Biochemist: The target is a DUF1653 domain-containing protein from candidate phyla bacteria: MSMKLGKYQHYKGEFYEVIGIAKHSETLEELIVYRALYDSEEFGENALWVRPKQMFLENVTIDGKDVPRFKYVE

The starting binder is a nanobody, numbered sequentially like the target: QVQLQESGGGLVQPGGSLRLSCSASGSTSGLRVMGWYRQALGKQRELVANINRGGNTYYIDSVKGRFTISRDNAKNMVYLQMNSLKPEDTAVYFCNARVKTSPRIHDFDQYWGQGTQVTVSS

Computed backbone of the complex, before any changes:
Amino acid sequence: MSMKLGKYQHYKGEFYEVIGIAKHSETLEELIVYRALYDSEEFGENALWVRPKQMFLENVTIDGKDVPRFKYVE
Amino acid sequence: QVQLQESGGGLVQPGGSLRLSCSASGSTSGLRVMGWYRQALGKQRELVANINRGGNTYYIDSVKGRFTISRDNAKNMVYLQMNSLKPEDTAVYFCNARVKTSPRIHDFDQYWGQGTQVTVSS
């Protein structure tokens, strides 16, 4: 509940849409459900992804600076 | 290998407008994300705006509503329309491109232009 749904940008440049927050049915871990806003030969059109909420929201360290792994766009 | 060539910088009065252009040439088939960064004297280079092939855009807060990024995928061009310019926008503006050259989802090569000076001064 503490994060916004909608468009985000990954720190390496591509765009995703967060469409929901799911719970893993066995562990109850929260998983962010998000869709690529691009096509790729490897994964197809607008591929659907999940990752743990903590990993989605964390910062990464790039050249000694902390930046969001995904930054909210709209 | 991708080469980026900027144009459109210059001297303008506060409140004025400029349009920057950047042309990408060479091995452009994997060209995914293009954008503009700027570096003011004595400051670190900062992102201004970027755009993917599908037209999804990001802007930093200080330019939102004043700057518009756009691209022409057929021509491998990216543009930055800069309206309502302020002295704090004075910087060298660099074109940036991120090119997919690997099947790994987040592996991109980055390319930079030489930069074009934008000066906003009365």

Where do they meet?

Structural biologist: All three CDRs contact a surface of strands and loops, including the target's Lys12, Glu14, Phe15 and Trp49. Structures and binding effects here are computed, so they may be mistaken. Each variant is compared with the template, the best design so far. Swapped residues belong to the binder, and their partners to the target.

Biochemist: Arg32 in CDR1 forms a salt bridge with the target's Glu14, while Thr57 in CDR2 grazes Phe15 and Val73. Does Arg32Lys/Thr57Asn help or harm?

Structural biologist: It harms predicted binding. Lys32 hydrogen-bonds to the Asp39 backbone instead, Asn57 stays peripheral, and the binder's His106 leaves Lys12. Losing the bridge may matter, but neither swap is isolated.

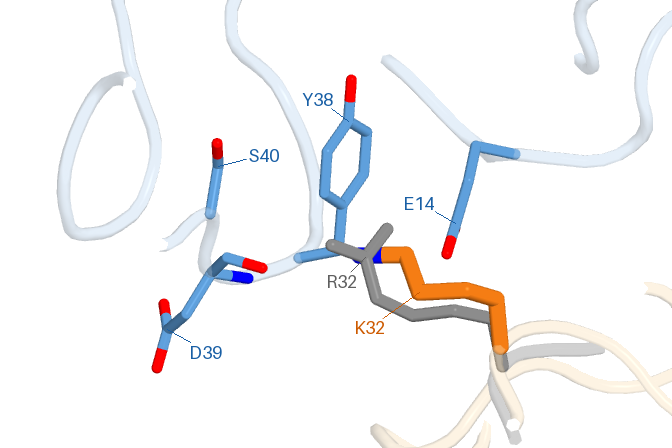
Arg32Lys near Glu14 and Asp39, with the old side chain gray, the new one orange and target residues blue. Here and below, any dashes link polar atoms that lie close in one sampled model; the text follows the consensus of the predictions, so the two can differ.

Biochemist: Beside Arg32, Val33 rests on the target's Gly13 and Glu14. Would Arg32Val/Val33Pro outcompete the template?

Structural biologist: No, it is predicted to lose badly, with no reliable docking. Valine cannot form the bridge, and proline may distort CDR1.

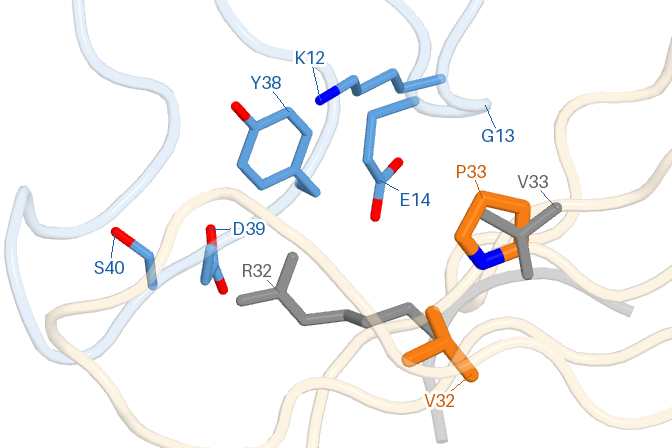
Arg32Val/Val33Pro laid onto the template's pose near the target's Gly13 and Glu14.

Biochemist: In CDR2, Asn56 hydrogen-bonds to the target's Lys7 and touches Phe15 and Leu37; Tyr58 lies against Phe15, Lys71 and Val73. What happens to affinity with Asn56Pro/Tyr58Pro?

Structural biologist: Predicted affinity falls sharply, and the binder's placement becomes uncertain. Two prolines remove an amide and an aromatic ring, and probably strain the backbone.

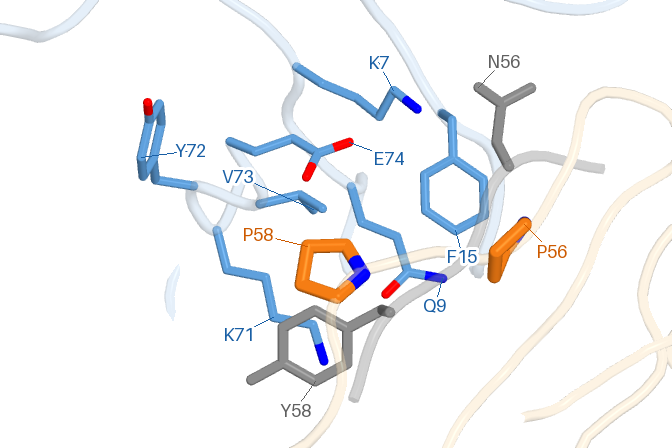
Asn56Pro/Tyr58Pro laid onto the template's pose near the target's Lys7, Phe15 and Lys71.

Biochemist: Arg98 in CDR3 leans on the target's Lys12 and hydrogen-bonds to its backbone. Is Arg32Lys/Arg98Pro, which also changes Glu14's partner, helpful or harmful?

Structural biologist: Very harmful in the prediction; no convincing complex emerges. Proline cannot donate that hydrogen bond and may bend CDR3, though Lys32 could contribute.

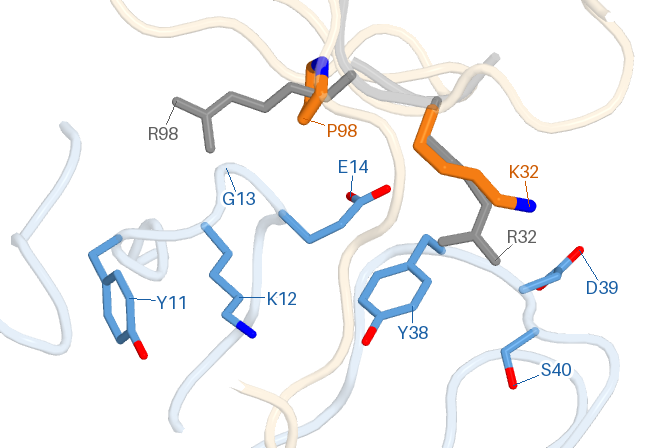
Arg32Lys/Arg98Pro near the target's Lys12 and Glu14.

Biochemist: Back to the CDR2 pair flanking the target's Phe15. Would Asn56Ile/Tyr58Asp beat the template?

Structural biologist: No, it should lose heavily. Ile56 keeps its neighbors but lacks the Lys7 hydrogen bond, while Asp58 gains a salt bridge to Lys71. That bridge apparently cannot compensate for losing both amide and ring.

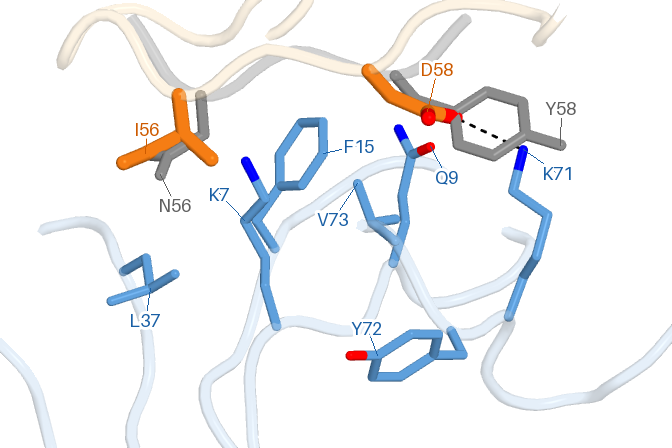
Asn56Ile/Tyr58Asp near the target's Lys7, Phe15 and Lys71.

Biochemist: How does affinity respond to Arg98Gly alone, at the contact with the target's Lys12?

Structural biologist: It is predicted to fall. Gly98 makes no lasting contact, suggesting that arginine's reach and backbone hydrogen bond are useful.

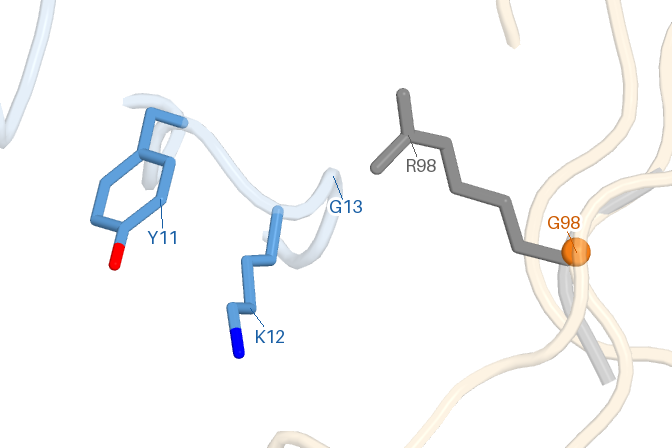
Arg98Gly beside the target's Lys12.

Biochemist: Pro103 in CDR3 touches the target's Glu42. Does Pro103Lys help or harm?

Structural biologist: Neither, really, by prediction, so the template stays. Lys103 also rests against Glu42, but the opposite charges form no salt bridge.

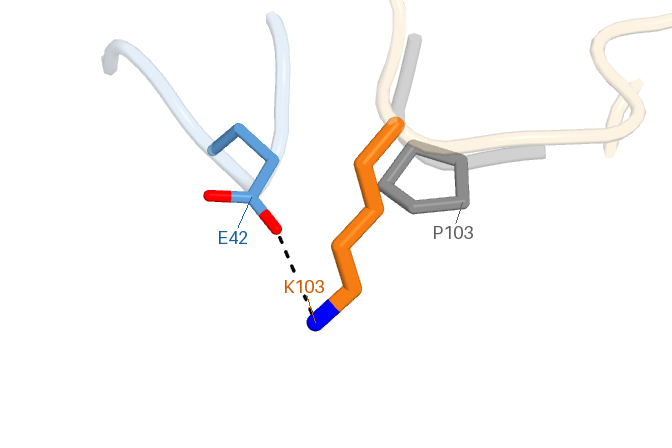
Pro103Lys beside the target's Glu42.

Biochemist: Would Val33Asn/Asn56Asp outcompete the template? Those positions meet the target's Gly13 and Glu14, and its Lys7, Phe15 and Leu37, respectively.

Structural biologist: No, it is expected to lose by far, with no dependable binding arrangement. Both swaps add polarity at close contacts, and either might be responsible.

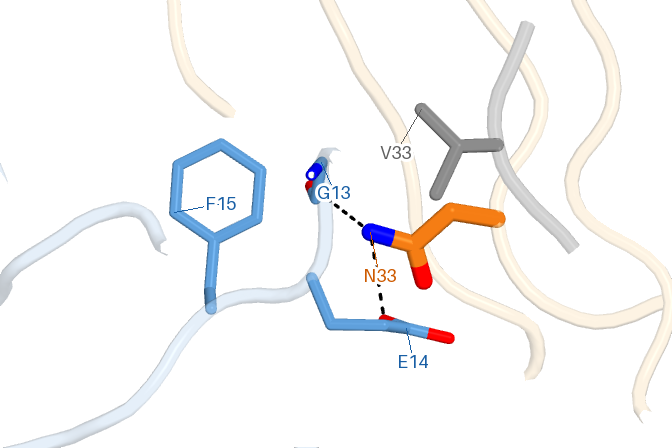
Val33Asn near the target's Gly13, Glu14 and Phe15.

Biochemist: What does Asn56Asp alone do to affinity, at the hydrogen bond to the target's Lys7?

Structural biologist: Predicted affinity plunges and docking is again unreliable, so this swap suffices for the damage. Aspartate looks attractive beside lysine, but a charge against Phe15 and Leu37 may be costly to strip of water.

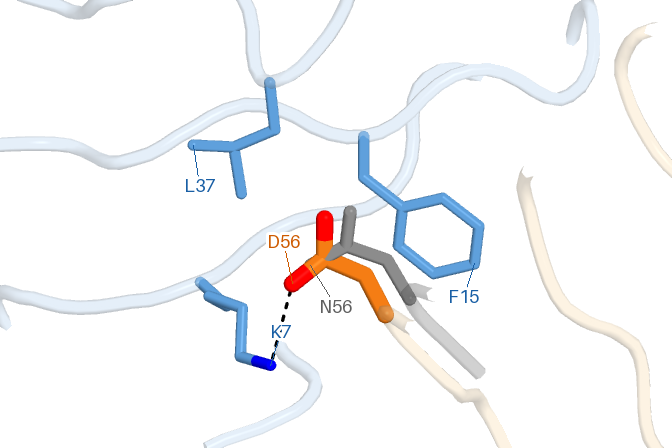
Asn56Asp near the target's Lys7, Phe15 and Leu37.

Biochemist: His106 in CDR3 nestles against the target's His10, Lys12 and Tyr16, and Tyr58 covers Phe15, Lys71 and Val73. Is Tyr58Trp/His106Ile a help or a hindrance?

Structural biologist: A predicted hindrance. Trp58 trades Val73 for Gln9, Ile106 only brushes Lys12, and the binder's Pro103 and Ile105 lose their partners. CDR3 may need histidine's flat ring, although the swaps are not separated.

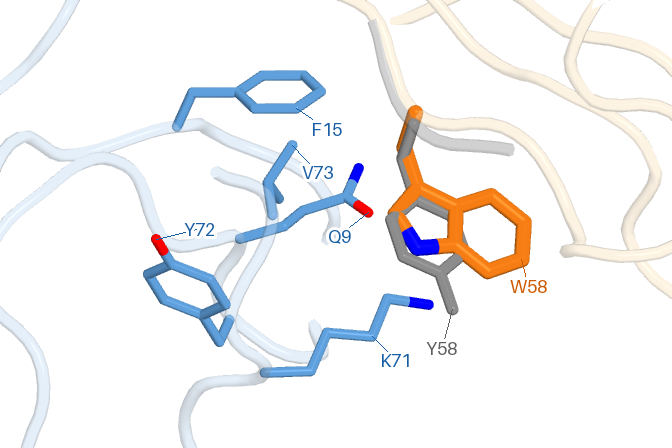
Tyr58Trp near the target's Gln9, Phe15 and Lys71.

Biochemist: Ile105 in CDR3 sits on the target's Trp49, and Asn56 bonds to its Lys7. Would Asn56Leu/Ile105Val win against the template?

Structural biologist: No, it is predicted to lose badly, without a trustworthy pose. Leucine cannot make that bond, and valine has less reach. Every variant replacing Asn56 has fared poorly, which makes Leu56 the likelier cause.

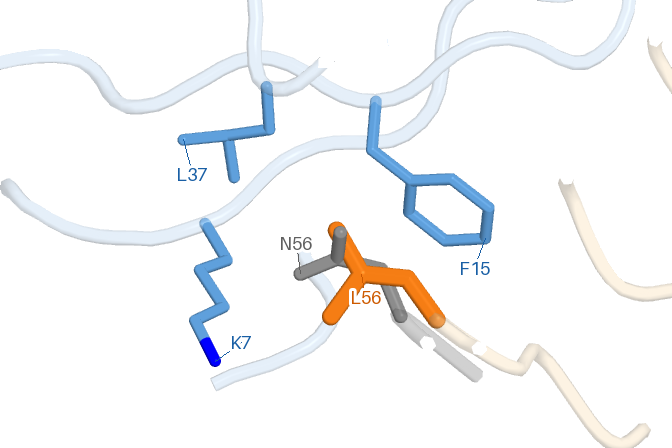
Asn56Leu near the target's Lys7, Phe15 and Leu37.

Biochemist: What happens to affinity with Arg32His/Pro103Lys, at the contacts with the target's Glu14 and Glu42?

Structural biologist: Predicted affinity rises, and this becomes the template. His32 hydrogen-bonds to Glu14 and lies against both it and Tyr38, while Lys103 still touches Glu42. The binder's His106 leaves Lys12 and gains hydrogen bonds to Tyr34 and Arg51, though Arg98 loses its backbone bond. Since Pro103Lys alone was neutral, His32 probably drives the gain by combining polar bonding with ring packing.

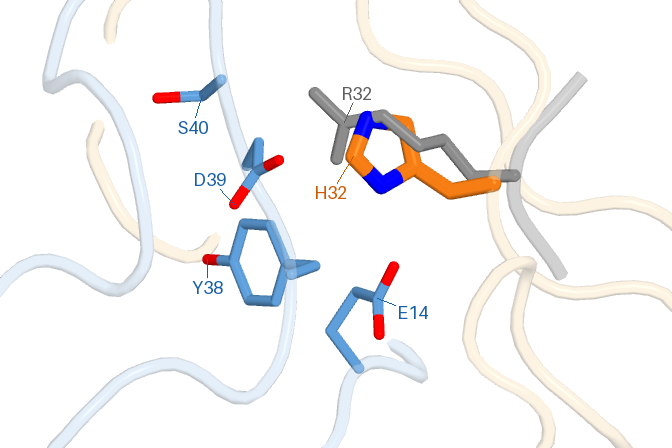
Arg32His near the target's Glu14 and Tyr38.

Biochemist: Asn52 in CDR2 touches the target's Phe15 and hydrogen-bonds to Glu14 and the Leu37 backbone. Does Asn52Asp help or harm?

Structural biologist: It harms predicted binding severely, leaving the pose unresolved. Aspartate lacks the amide's hydrogen-bond donor and probably repels Glu14.

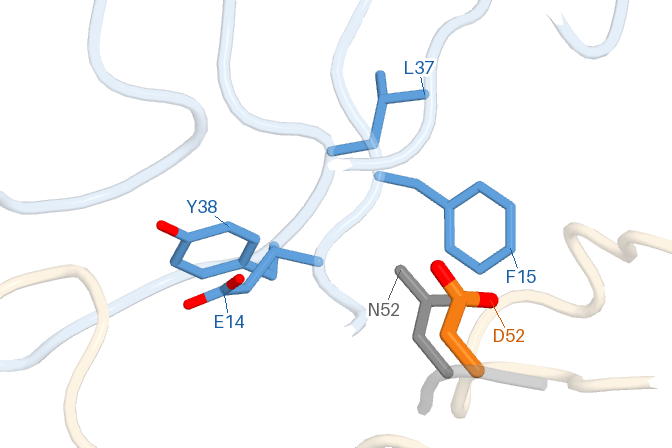
Asn52Asp near the target's Glu14, Phe15 and Leu37.

Biochemist: In this template, Val33 touches the target's Glu14, and Arg98 its Lys12. Would Val33Ala/Arg98Tyr outcompete it?

Structural biologist: No, it should trail far behind. Ala33 only skims Gly13 and Glu14, while Tyr98 meets Lys12 and Gly13. Alanine may leave a gap, or tyrosine may fit poorly.

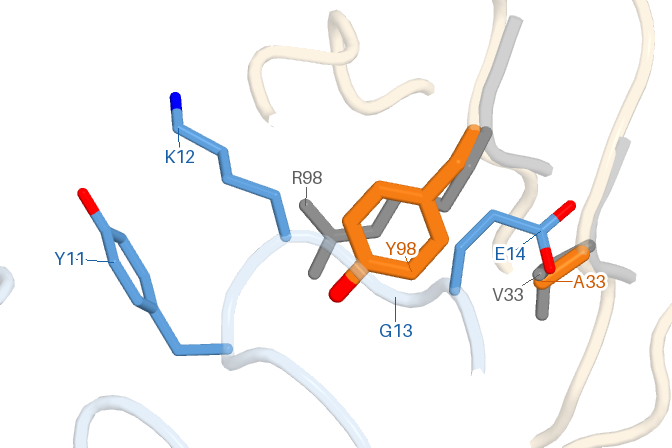
Val33Ala/Arg98Tyr near the target's Lys12, Gly13 and Glu14.

Biochemist: Ile105 now lies against the target's Phe43 and Trp49. Where does Ile105Pro take affinity?

Structural biologist: Upward, in the prediction, so it joins His32 and Lys103 in the template. Pro105 keeps both partners, although the binder's His106 loses its Arg51 bond. The contacts don't explain the gain; proline may stiffen CDR3 in a suitable shape while fitting against the aromatic rings.

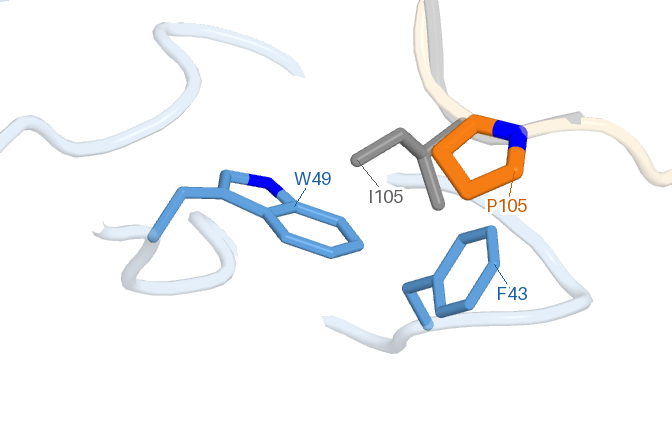
Ile105Pro beside the target's Phe43 and Trp49.

Biochemist: Phe108 in CDR3 presses against the target's Glu14 and Tyr38. Is Phe108Trp beneficial or harmful?

Structural biologist: Strongly harmful to modelled binding. Trp108 keeps both partners, and the binder's Val33 and Asp107 gain contacts with Gly13 and Lys12, respectively. But His32 no longer lies against Glu14, so the larger ring may crowd their shared site.

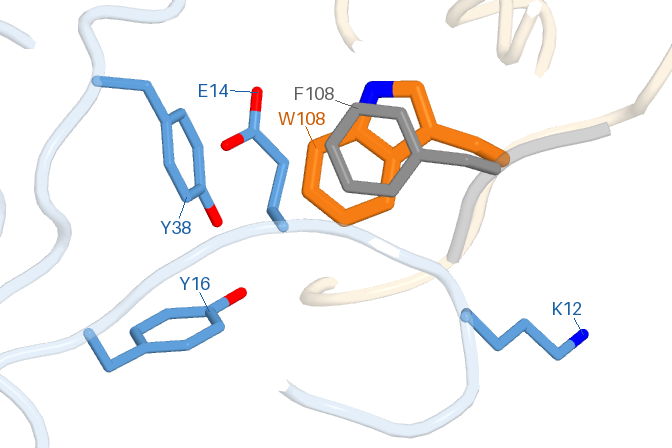
Phe108Trp near the target's Glu14 and Tyr38.

Biochemist: Would Pro105His, on the target's Phe43 and Trp49, outcompete the template?

Structural biologist: No, it would plausibly lose. Histidine touches the same rings, as isoleucine did, so proline's predicted advantage may lie in its rigidity or compactness.

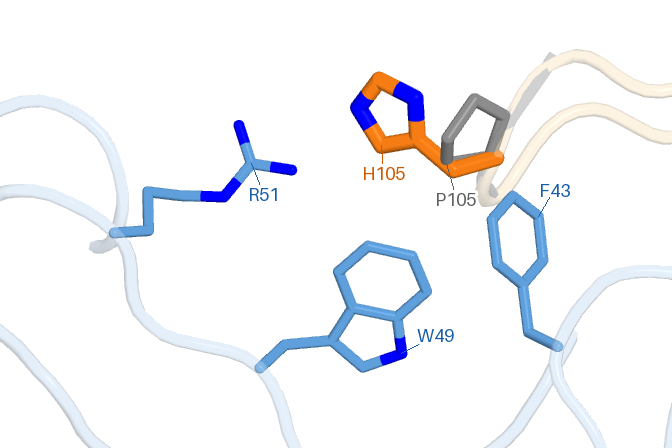
Pro105His near the target's Phe43, Trp49 and Arg51.

Biochemist: Asn50 in CDR2 hydrogen-bonds to the target's Gln9, and Lys103 touches its Glu42. What happens to affinity with Asn50Leu/Lys103Tyr?

Structural biologist: Predicted affinity drops steeply, and no credible complex forms. Leucine cannot make the Gln9 bond, a likely cost, though tyrosine at 103 may also interfere.

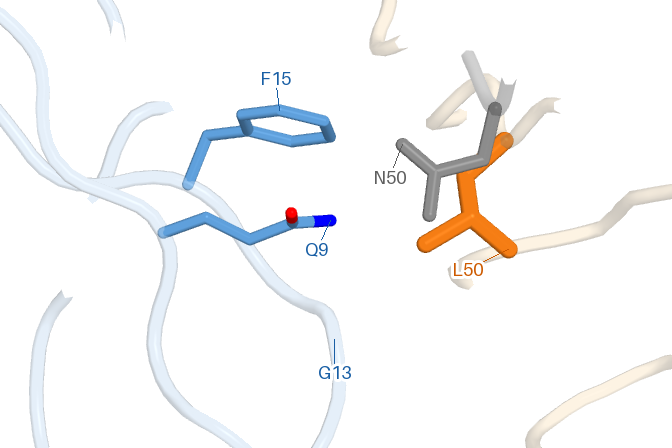
Asn50Leu near the target's Gln9, Gly13 and Phe15.

Biochemist: Which design comes out best?

Structural biologist: Arg32His/Pro103Lys/Ile105Pro, with a confidently modelled interface and predicted binding far better than the start: QVQLQESGGGLVQPGGSLRLSCSASGSTSGLHVMGWYRQALGKQRELVANINRGGNTYYIDSVKGRFTISRDNAKNMVYLQMNSLKPEDTAVYFCNARVKTSKRPHDFDQYWGQGTQVTVSS

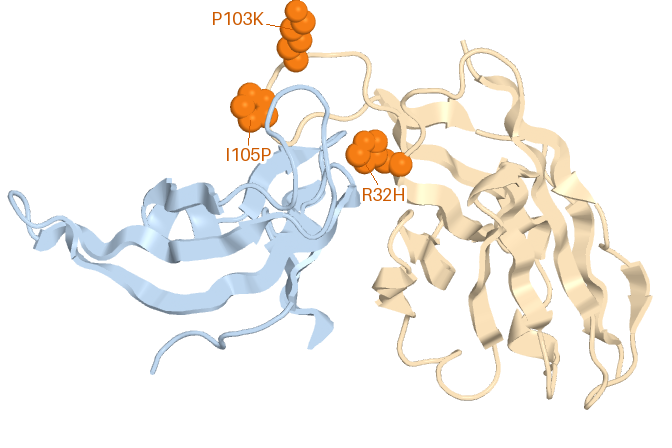
The final complex, with the target pale blue, the binder pale orange and the changed side chains as orange spheres.

Biochemist: So what does this target want from a binder?

Structural biologist: The predictions favor close-fitting rings and neutral hydrogen-bonding groups. Around the target's Glu14 and Tyr38, that means histidine at binder position 32 and phenylalanine at 108, with Val33 alongside. In CDR2 they favor asparagines at 50, 52 and 56, bonding to the target's Gln9, Glu14 and Lys7, and Tyr58 against its Phe15.

In CDR3 they favor Arg98 reaching the target's Lys12 backbone, proline at 105 against its Phe43 and Trp49, and His106 among its His10, Tyr16 and Tyr34. Position 103 accepts proline or lysine. The preferences at 33, 50, 58 and 106 are less certain, since those positions changed only in pairs.

The predictions argue against aspartate at 52 or 56, glycine at 98 and tryptophan at 108. Proline suits 105, but variants placing it at 33, 56, 58 or 98 all fare badly, as do those trading a CDR2 asparagine for a hydrophobic side chain.